The target is a polysaccharide deacetylase family protein from a Chitinophagaceae bacterium.

Target sequence (its residues carry no prefix): MKVLCSANTTEKLIAISFDDGPVQQYTPQVLEVLKEQKVPAAFFCIGKRIVENESLFRQVHEQGHIIGNHSFSHKPLFDLLPAGQMMHDVRMTDAAIKESIGLQPKLFRPPYGITTPAMKKTMIKGGYTAIGWSIRSFDTMAKDEKKLLNKLIRLLRPGAIILLHDTQKITLSILPRFIQAARNEGYEFERLDKLLNVKGYA

Starting antibody Fv (heavy chain H: and light chain L:, each numbered sequentially): VH: EVKLLESGPGLVAPSESLSITCTISTFSITYSHISWIRQPPGKGLEWLGVIWSDGSKNFNSLFKSRLSITRDNSKSQVFLEMDSLQTDDTAMYYCAKLFAELIFHYWGQGTSVTVSS VL: EIVMTQSPKFMSTSIGDRVNITCKATQNVGNFVTWYQQKPGQSPQALIFLASYRLTGVPARFTGSGSGTDFTLTINNVKSEDLADYFCLQLYSLPFTFGSGTKLEIK

In silico complex, binder last:
């Protein structure tokens, strides 16, 4: 099984992605920034948060972003679940996505970024494309906005997939500046499925 | 915003049929599961049946011989029909969206049906 | 058919109290239980799904617990706006069945 962590291109095209949402606290404002700046993004959503926030989740899709599966529970040690339990968890999120927006997701990002034999079996059986990243922001642990912003800009390269979290205040705070700075470096944002030339939905 | 809205006859004579329309907005009927649920005055809730997104149906066995659930995708409407009404069929009738088989998260306001001569 | 036995049927309580409403299934339903609140003259509103997950907008004073056959909705620090009927629902198997309801009144 292959985990796609970047696009193979020399063009200055990048994909921005957000894990762990949607959350009422920050996701609406993240969406507003993306709308104002005309940036398509990928959102790898936790199924229980989709159920908690179905109307907000629909807005993510309606604004043109691609939806990926990030498990239902996102519980500790998810990667150690038996394949049957893992498949059930992942399918619960597929059901929530399909019954909200009418689409069957094909993109999956593993919780905690860990793959195991059970995970590989689940991905193959479910027909998912596994998505990683080439730029890990560590926004969940960052405290300094300027350092986070400068790190993200320094690491940019053609075909990068950027991991952020729409659960984090610091991510929302730096997002407009990051978008403008990336464009000043000659980069443009492309939706993940188009950047990777993969099917995002069945 | 109103997501589901029931409309029905209000008053029905005993032994006659009931027809209620659920009009859906803001979400697509074609990937939704819609249930009918009723509440007799001062009593609890009774699940009547469901029409699944693929058009298949299931009914509560207590009502199965009297119920029909259909839909019109082009009008975004789901229909409940019930035959041979009696006075104990007097209730508030709701349509509700069943989400992921985990929750009825959207309910209509309900429509009152009285069965009386 | 799975019967959901809900208790108490009626409860009178004071603002600030802690209230427990129980729901018992006649067979194992895993955690496929939801809780609903119905204020006078309104349709039901969902509070909790999968026994313990609170929907957005539901106050933190509402908590759900249990699995298998025994489930509890707890309201901590009861407020006047909590005056309502409360229902559990099993979504484990067809036909879906509601508990008989609990009427909560404020003294």
């Amino acid at each position: 099984m292959k985990v796609l962590c970047s696009a193979n291109t020399t063009e200055k095209l990048i994909a921005i992605s957000f894990d762990d949402g949607p959350v009422q606290q920050y996701t609406p404002q993240v969406l507003e920034v993306l709308k104002e700046q005309k940036v398509p993004a990928a959102f790898f959503c936790i199924g229980k948060r989709i159920v908690e926030n179905e109307s907000l989740f629909r807005q993510v899709h309606e604004q043109g972003h691609i939806i990926g599966n990030h498990s239902f529970s996102h519980k500790p040690l998810f990667d150690l679940l038996p394949a049957g339990q893992m498949m059930h968890d992942v399918r619960m999120t597929d059901a929530a996505i399909k019954e909200s927006i009418g689409l069957q997701p094909k993109l999956f990002r593993p919780p905690y970024g860990i793959t195991t034999p059970a995970m590989k079996k689940t991905m193959i059986k479910g027909g998912y494309t596994a998505i990683g990243w080439s730029i890990r922001s560590f926004d969940t642990m960052a405290k300094d906005e300027k350092k986070l912003l400068n790190k993200l800009i320094r690491l940019l390269r053609p075909g990068a997939i950027i991991l952020l979290h729409d659960t984090q205040k610091i991510t929302l705070s730096i997002l407009p500046r990051f978008i403008q700075a990336a464009r000043n470096e000659g980069y443009e944002f492309e939706r993940l499925d188009k950047l990777l030339n993969v099917k995002g939905y069945a | 915003e109103v997501k589901l809205l029931e409309s029905g006859p209000g008053l029905v004579a005993p032994s006659e049929s009931l027809s209620i329309t659920c009009t859906i907005s803001t979400f697509s009927i074609t990937y939704s599961h819609i249930s009918w649920i009723r509440q007799p005055p001062g009593k609890g809730l009774e699940w009547l049946g469901v029409i699944w997104s693929d058009g298949s149906k299931n009914f509560n066995s207590l009502f199965k011989s009297r119920l029909s659930i259909t839909r019109d995708n082009s009008k975004s409407q789901v229909f409940l029909e019930m035959d041979s009404l009696q006075t104990d069929d007097t209730a508030m009738y709701y349509c509700a969206k069943l989400f992921a088989e985990l929750i009825f998260h959207y309910w209509g306001q309900g429509t009152s049906v009285t069965v009386s001569s | 058919e799975i019967v959901m036995t809900q208790s108490p049927k009626f409860m009178s309580t004071s603002i600030g109290d802690r209230v427990n409403i129980t729901c018992k299934a006649t067979q194992n339903v895993g955690n496929f239980v939801t809780w609903y609140q119905q204020k006078p003259g309104q349709s039901p509103q969902a509070l909790i799904f999968l026994a313990s997950y609170r929907l957005t907008g539901v106050p933190a004073r509402f908590t759900g617990s249990g699995s298998g056959t025994d489930f509890t909705l707890t309201i901590n620090n009861v407020k006047s706006e909590d005056l309502a009927d409360y229902f559990c629902l099993q979504l484990y198997s067809l036909p879906f069945t509601f508990g008989s309801g609990t009427k909560l009144e404020i003294k």

All structures and binding effects described here are computed predictions rather than experimental measurements.

## Design 1: H:F99N

H:F99N, in CDR-H3, is predicted to destabilize the complex relative to the starting baseline. H:Phe99 nestles against Ile50, Val51, Glu54, Ala96, Glu99 and Ser100 on the target's helices, whereas the asparagine variant has no reliable pose. A small polar amide probably cannot replace the ring on this partly hydrophobic patch.

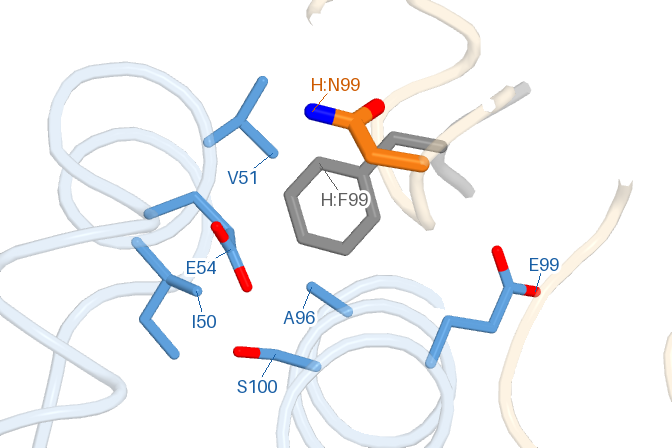
H:F99N is overlaid on the baseline pose, with the old side chain gray, the new one orange and target residues, including Ile50, Val51 and Ala96, blue. In every panel, a dashed line is a polar contact in that particular model; the description keeps to bonds found in a majority of the models.

## Design 2: H:L98M

H:L98M is expected to hurt. H:Leu98, in CDR-H3, only grazes Glu99, yet with methionine the binder cannot be placed confidently. So faint a contact does not explain the result.

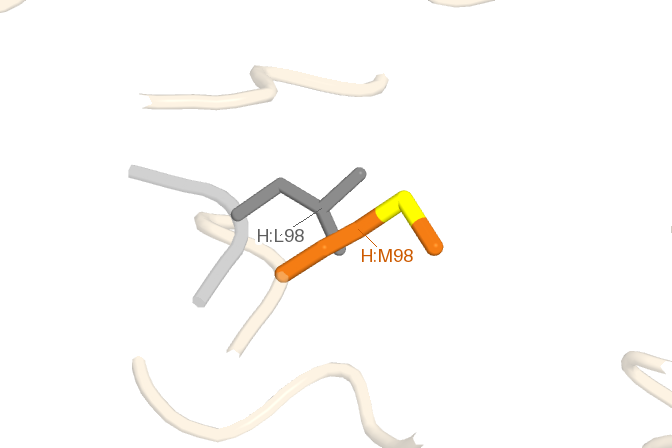
H:L98M is shown with no target residue near enough to draw.

## Design 3: H:I103P

With H:I103P, the antibody is predicted to bind more weakly. H:Ile103 just brushes Val51, and the proline variant's pose is uncertain. Proline restricts the backbone and removes its amide hydrogen, which may distort CDR-H3.

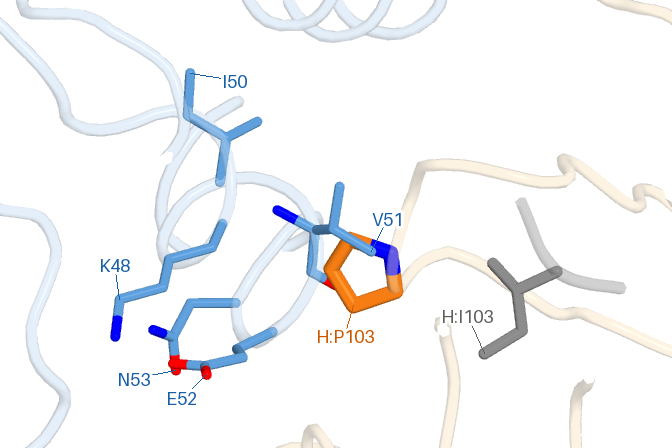
H:I103P is overlaid on the baseline pose near Ile50, Val51 and Glu52.

## Design 4: H:Y106Q

The CDR-H3 change H:Y106Q is predicted to destabilize the complex. H:Tyr106 hydrogen-bonds to Glu54, and no dependable pose emerges with glutamine. Although glutamine can also donate a hydrogen bond, it may be too short and flexible to hold this one.

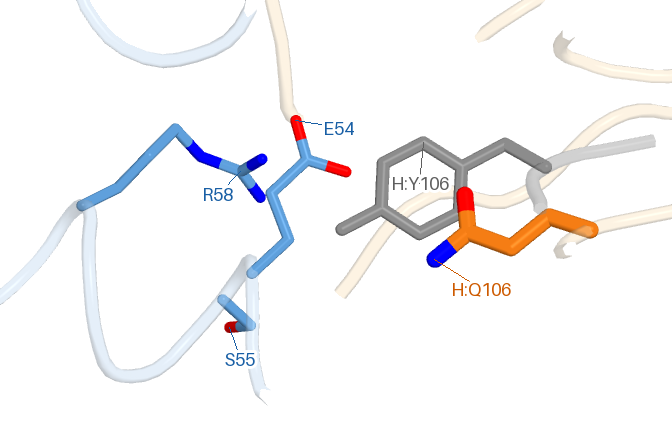
H:Y106Q appears beside Glu54, Ser55 and Arg58.

## Design 5: L:L50I

Weaker binding is predicted for L:L50I, in CDR-L2. L:Leu50 rests against Phe72, while isoleucine leaves the binder's placement in doubt. Both are hydrophobic and equal in size, so branching nearer the backbone may be the problem.

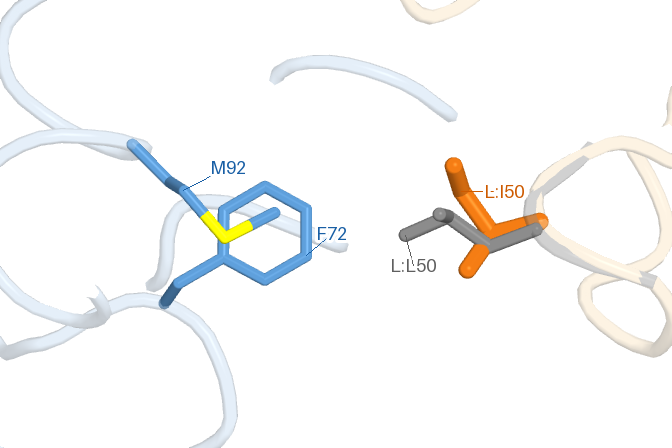
L:L50I is overlaid on the baseline pose with Phe72 and Met92.

## Design 6: H:E101G

H:E101G is predicted to stabilize the complex greatly and enters the baseline. H:Glu101, in CDR-H3, lightly touches Glu99. Glycine makes no persistent contact, and the backbone hydrogen bond from H:Thr26 to Arg58 disappears. The gain may come from removing a negative charge near Glu99, or from letting the loop bend more freely.

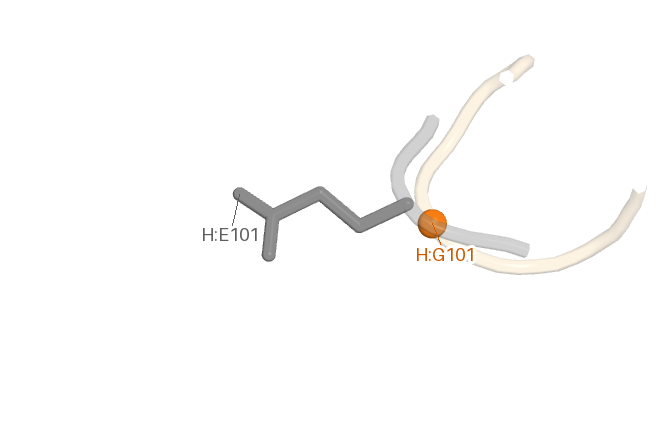
H:E101G is shown with no target residue in drawing range.

## Design 7: H:H33Q

In CDR-H1, H:H33Q is expected to hurt. H:His33 lies against Glu99 and hydrogen-bonds to it, but glutamine hardly reaches it. Elsewhere, H:Ala100 loses its packing with Ala96, H:His105 its packing with Glu54, and H:Tyr106 its hydrogen bond. New H:Phe27 packing and a salt bridge from H:Lys97 to Glu54 apparently fail to compensate.

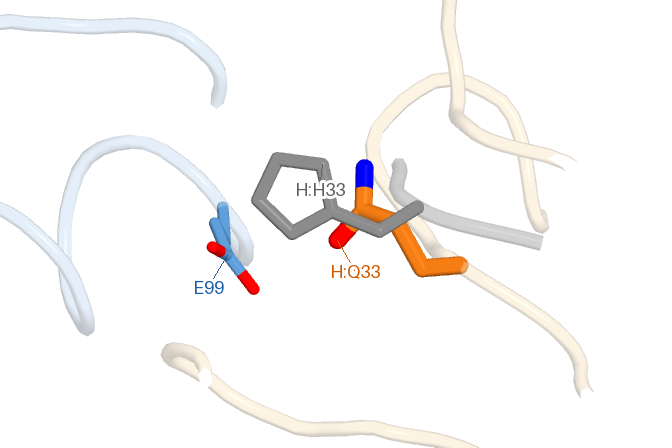
H:H33Q is shown next to Glu99.

## Design 8: L:F32Y

L:F32Y is expected to help and joins the baseline. L:Phe32, in CDR-L1, has no lasting target contact, whereas tyrosine skims His88, and the H:Thr26 bond to Arg58 returns. The hydroxyl may suit this polar edge, though such light contact is only a partial explanation.

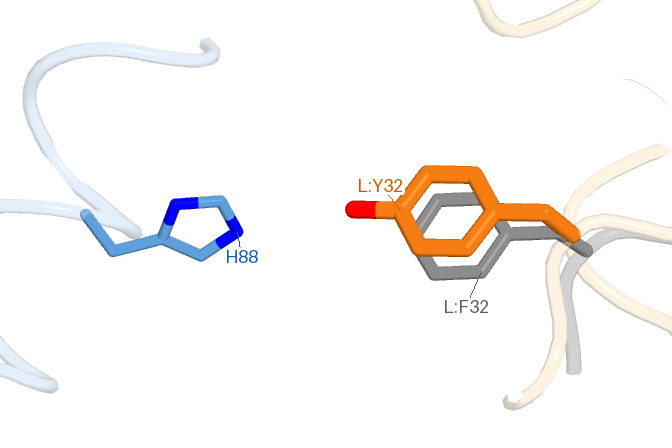
L:F32Y appears alongside His88.

## Design 9: H:F27E

The H:F27E design is predicted to bind far more weakly. In CDR-H1, a ring that grazes Arg58 becomes a carboxylate that forms a salt bridge with it but also sits near Glu54. H:Lys97 likewise pairs with Glu54 while approaching Arg58. Repulsion probably offsets both bridges, and contacts from H:Thr26 to Arg58, H:Phe99 to Ser100 and H:His105 to Glu54 are lost.

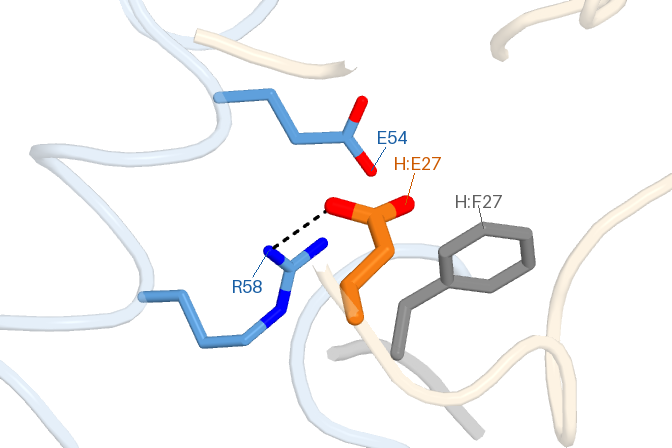
H:F27E is shown with Glu54 and Arg58.

## Design 10: H:Y31N + L:F49W

Together, H:Y31N + L:F49W are predicted to destabilize the complex severely. H:Tyr31 in CDR-H1 covers Glu99 through Gly102, and framework residue L:Phe49 contacts Val51 and Glu52. The variant has no trustworthy pose. Asparagine may cover too little or tryptophan may crowd its site, but the effects cannot be separated.

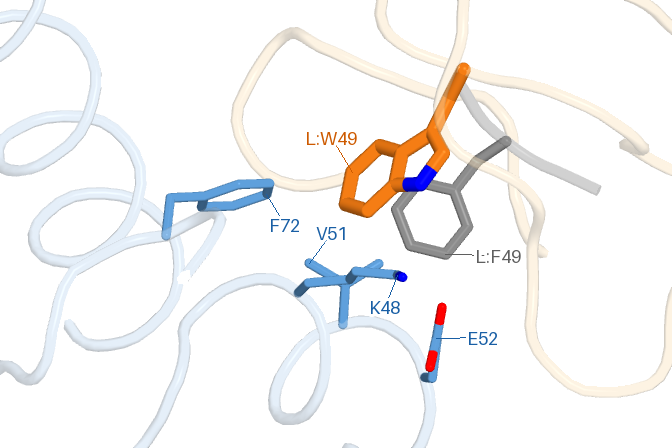
L:F49W is shown among Lys48, Val51, Glu52 and Phe72.

## Design 11: L:Y53D

Tighter binding is predicted for L:Y53D, which becomes part of the baseline. L:Tyr53, in CDR-L2, leans on Lys48. Aspartate preserves that contact and adds a salt bridge to the lysine, the likely source of the benefit.

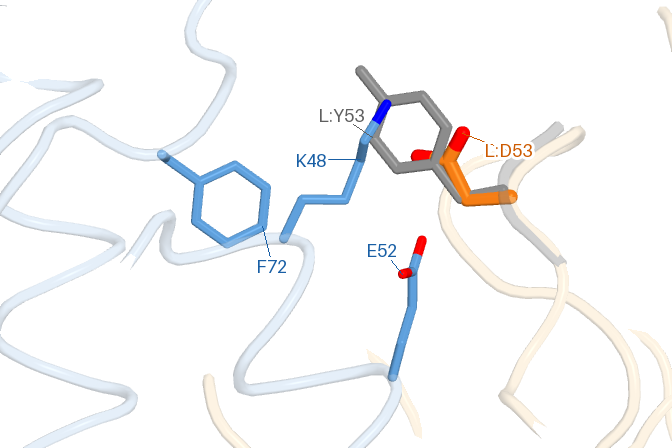
L:Y53D appears with Lys48, Glu52 and Phe72.

## Design 12: L:F49Y

L:F49Y leaves predicted binding essentially unchanged and is not kept. L:Phe49 sits against Lys48, Val51 and Glu52. Tyrosine retains the latter two contacts and hydrogen-bonds to Glu52 and the Lys48 backbone, while L:Thr56 loses touch with Gln24. The new bonds may merely repay the cost of stripping water from the hydroxyl.

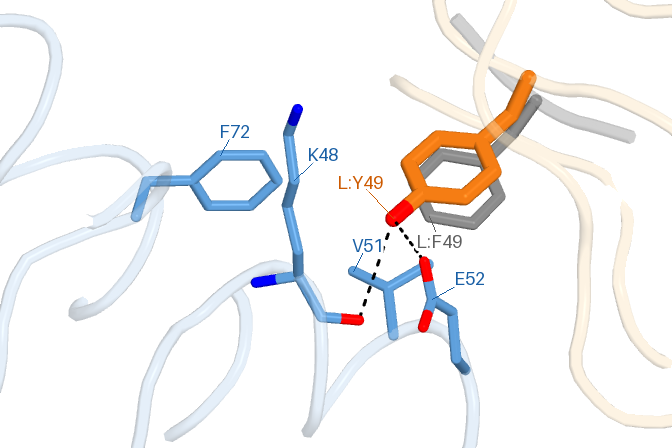
L:F49Y is shown near Lys48, Val51, Glu52 and Phe72.

## Design 13: L:T56K

L:T56K, in CDR-L2, is expected to hurt. L:Thr56 touches Gln24 and hydrogen-bonds to Asn53 and the Glu52 backbone. Lysine keeps only the Gln24 contact, and H:His105 comes away from Glu54. The short reach of threonine's hydroxyl seems to suit this site better than a long, charged chain.

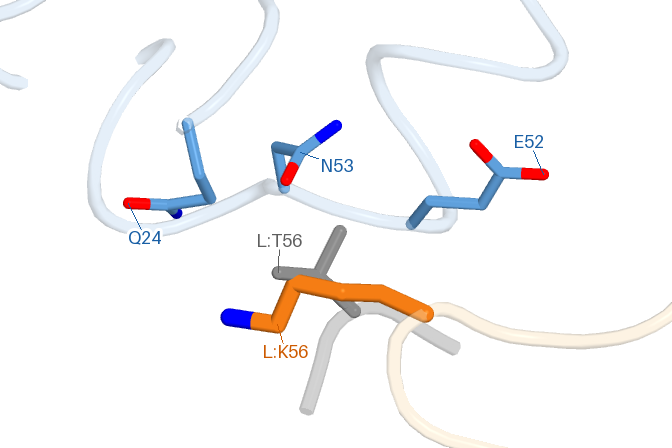
L:T56K appears beside Gln24, Glu52 and Asn53.

## Design 14: H:F99V

Much weaker binding is predicted with H:F99V. The phenylalanine spans the patch from Ile50 and Val51 to Ala96 and Ser100, while valine yields no convincing pose. Taken with the asparagine result, this suggests that the site needs reach as well as hydrophobicity.

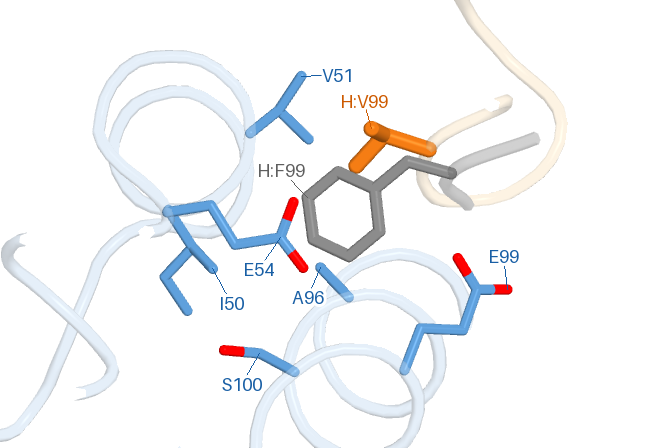
H:F99V is shown with Ile50, Val51, Glu54, Ala96, Glu99 and Ser100.

## Design 15: H:F99W + L:F49M

H:F99W + L:F49M is expected to hurt badly. Tryptophan retains Val51, Glu54 and Ala96 but loses Ile50, Glu99 and Ser100. Methionine exchanges Lys48, Val51 and Glu52 for Phe72. Neighboring contacts also rearrange, with H:Ala100 leaving Ala96 and H:His105 moving from Glu54 to Val51. The larger ring may fit poorly, but either change could be responsible.

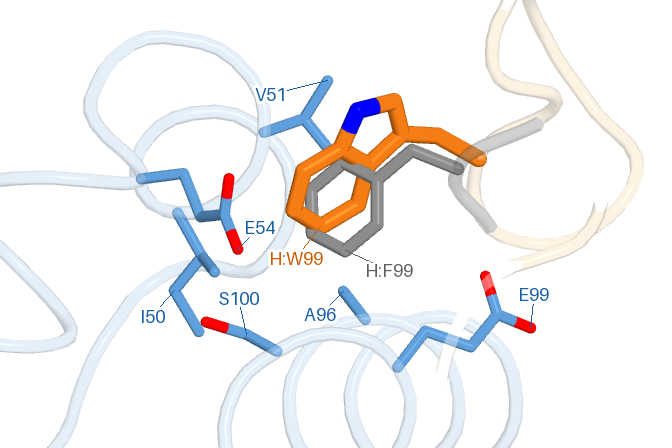
H:F99W is shown amid Ile50, Val51, Glu54, Ala96, Glu99 and Ser100.

## Design 16: H:Y31W + H:H105L

H:Y31W + H:H105L is predicted to stabilize the complex, and both changes enter the baseline. Tryptophan covers Glu99 through Gly102 as tyrosine does and extends to Lys98. In CDR-H3, leucine takes over histidine's contact with Glu54. H:Thr26 also settles against Arg58, and H:Phe27 against Glu54 and Arg58. Broader packing plausibly explains the gain, though neither change can be credited alone.

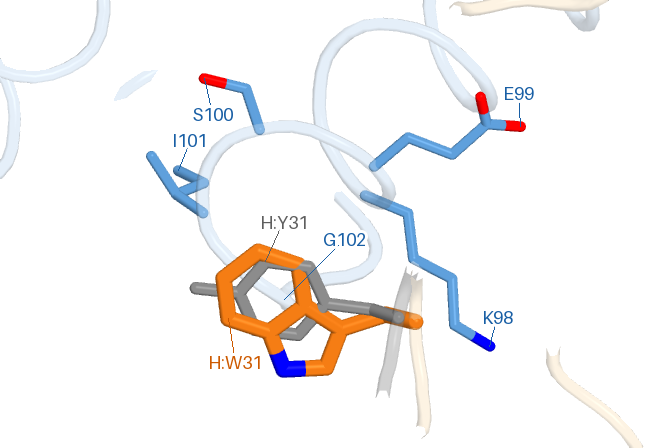
H:Y31W appears with the stretch from Lys98 to Gly102.

## Design 17: H:A100R

H:A100R is predicted to destabilize the complex strongly, so the baseline stands. H:Ala100, in CDR-H3, tucks against Ala96 and bonds to Glu99 through its backbone. Arginine holds no stable contact and the pose shifts, costing the packing of H:Phe99 with Ile50, H:Leu102 with Met92 and L:Asp53 with Lys48. There is probably no room for so long a side chain.

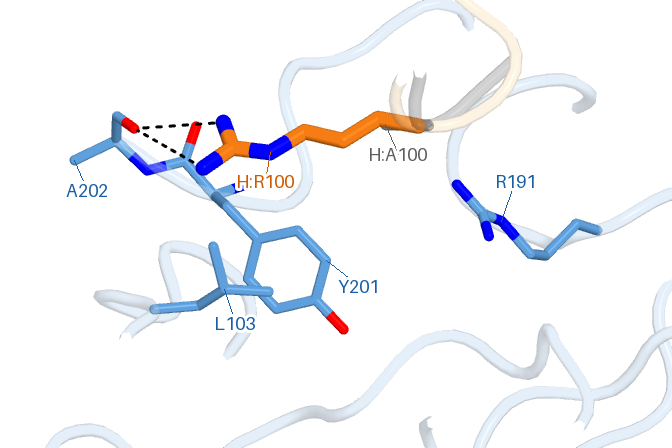
H:A100R is shown with the old binder overlaid on the new pose, near target residues Leu103, Arg191, Tyr201 and Ala202.

## The best design

Design 16 ranks highest and is predicted to bind far more tightly than the start, with a confidently modelled interface. It carries H:Y31W + H:E101G + H:H105L + L:F32Y + L:Y53D.

Its sequence: VH: EVKLLESGPGLVAPSESLSITCTISTFSITWSHISWIRQPPGKGLEWLGVIWSDGSKNFNSLFKSRLSITRDNSKSQVFLEMDSLQTDDTAMYYCAKLFAGLIFLYWGQGTSVTVSS VL: EIVMTQSPKFMSTSIGDRVNITCKATQNVGNYVTWYQQKPGQSPQALIFLASDRLTGVPARFTGSGSGTDFTLTINNVKSEDLADYFCLQLYSLPFTFGSGTKLEIK

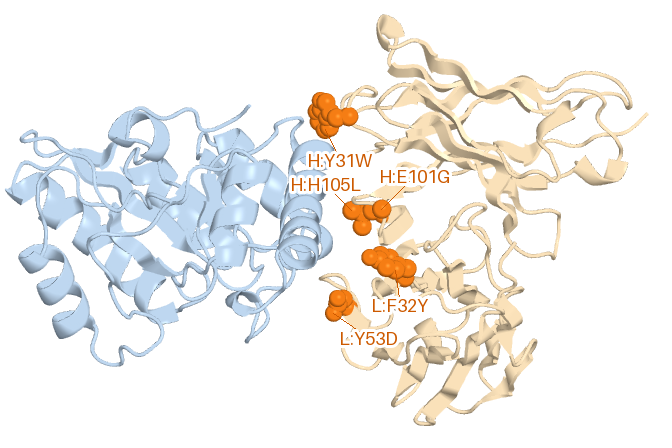
The whole final complex shows the target in pale blue and the binder in pale orange, with side chains that differ from the start as orange spheres.

## What this target wants

The predictions favor a close-fitting hydrophobic center: H:Phe99 across Ile50, Val51 and Ala96, a small H:Ala100 beside it, and H:Leu102 and L:Leu50 against Phe72. Around this, they favor a large aromatic at H:31 over Lys98 to Gly102, with tryptophan tested only alongside H:Leu105, and phenylalanine or tyrosine at L:49.

The preferred polar partners are H:His33 for Glu99, H:Tyr106 for Glu54, L:Asp53 for Lys48, and L:Thr56 for Asn53 and the Glu52 backbone. H:Gly101 and L:Tyr32 are expected to help despite little direct contact.

The predictions argue against acidic residues at H:27 or H:101, near the target's glutamates, and against shrinking H:Phe99 or placing long, charged chains at H:100 or L:56. They also disfavor proline at H:103, and even the conservative swaps to methionine at H:98 and isoleucine at L:50.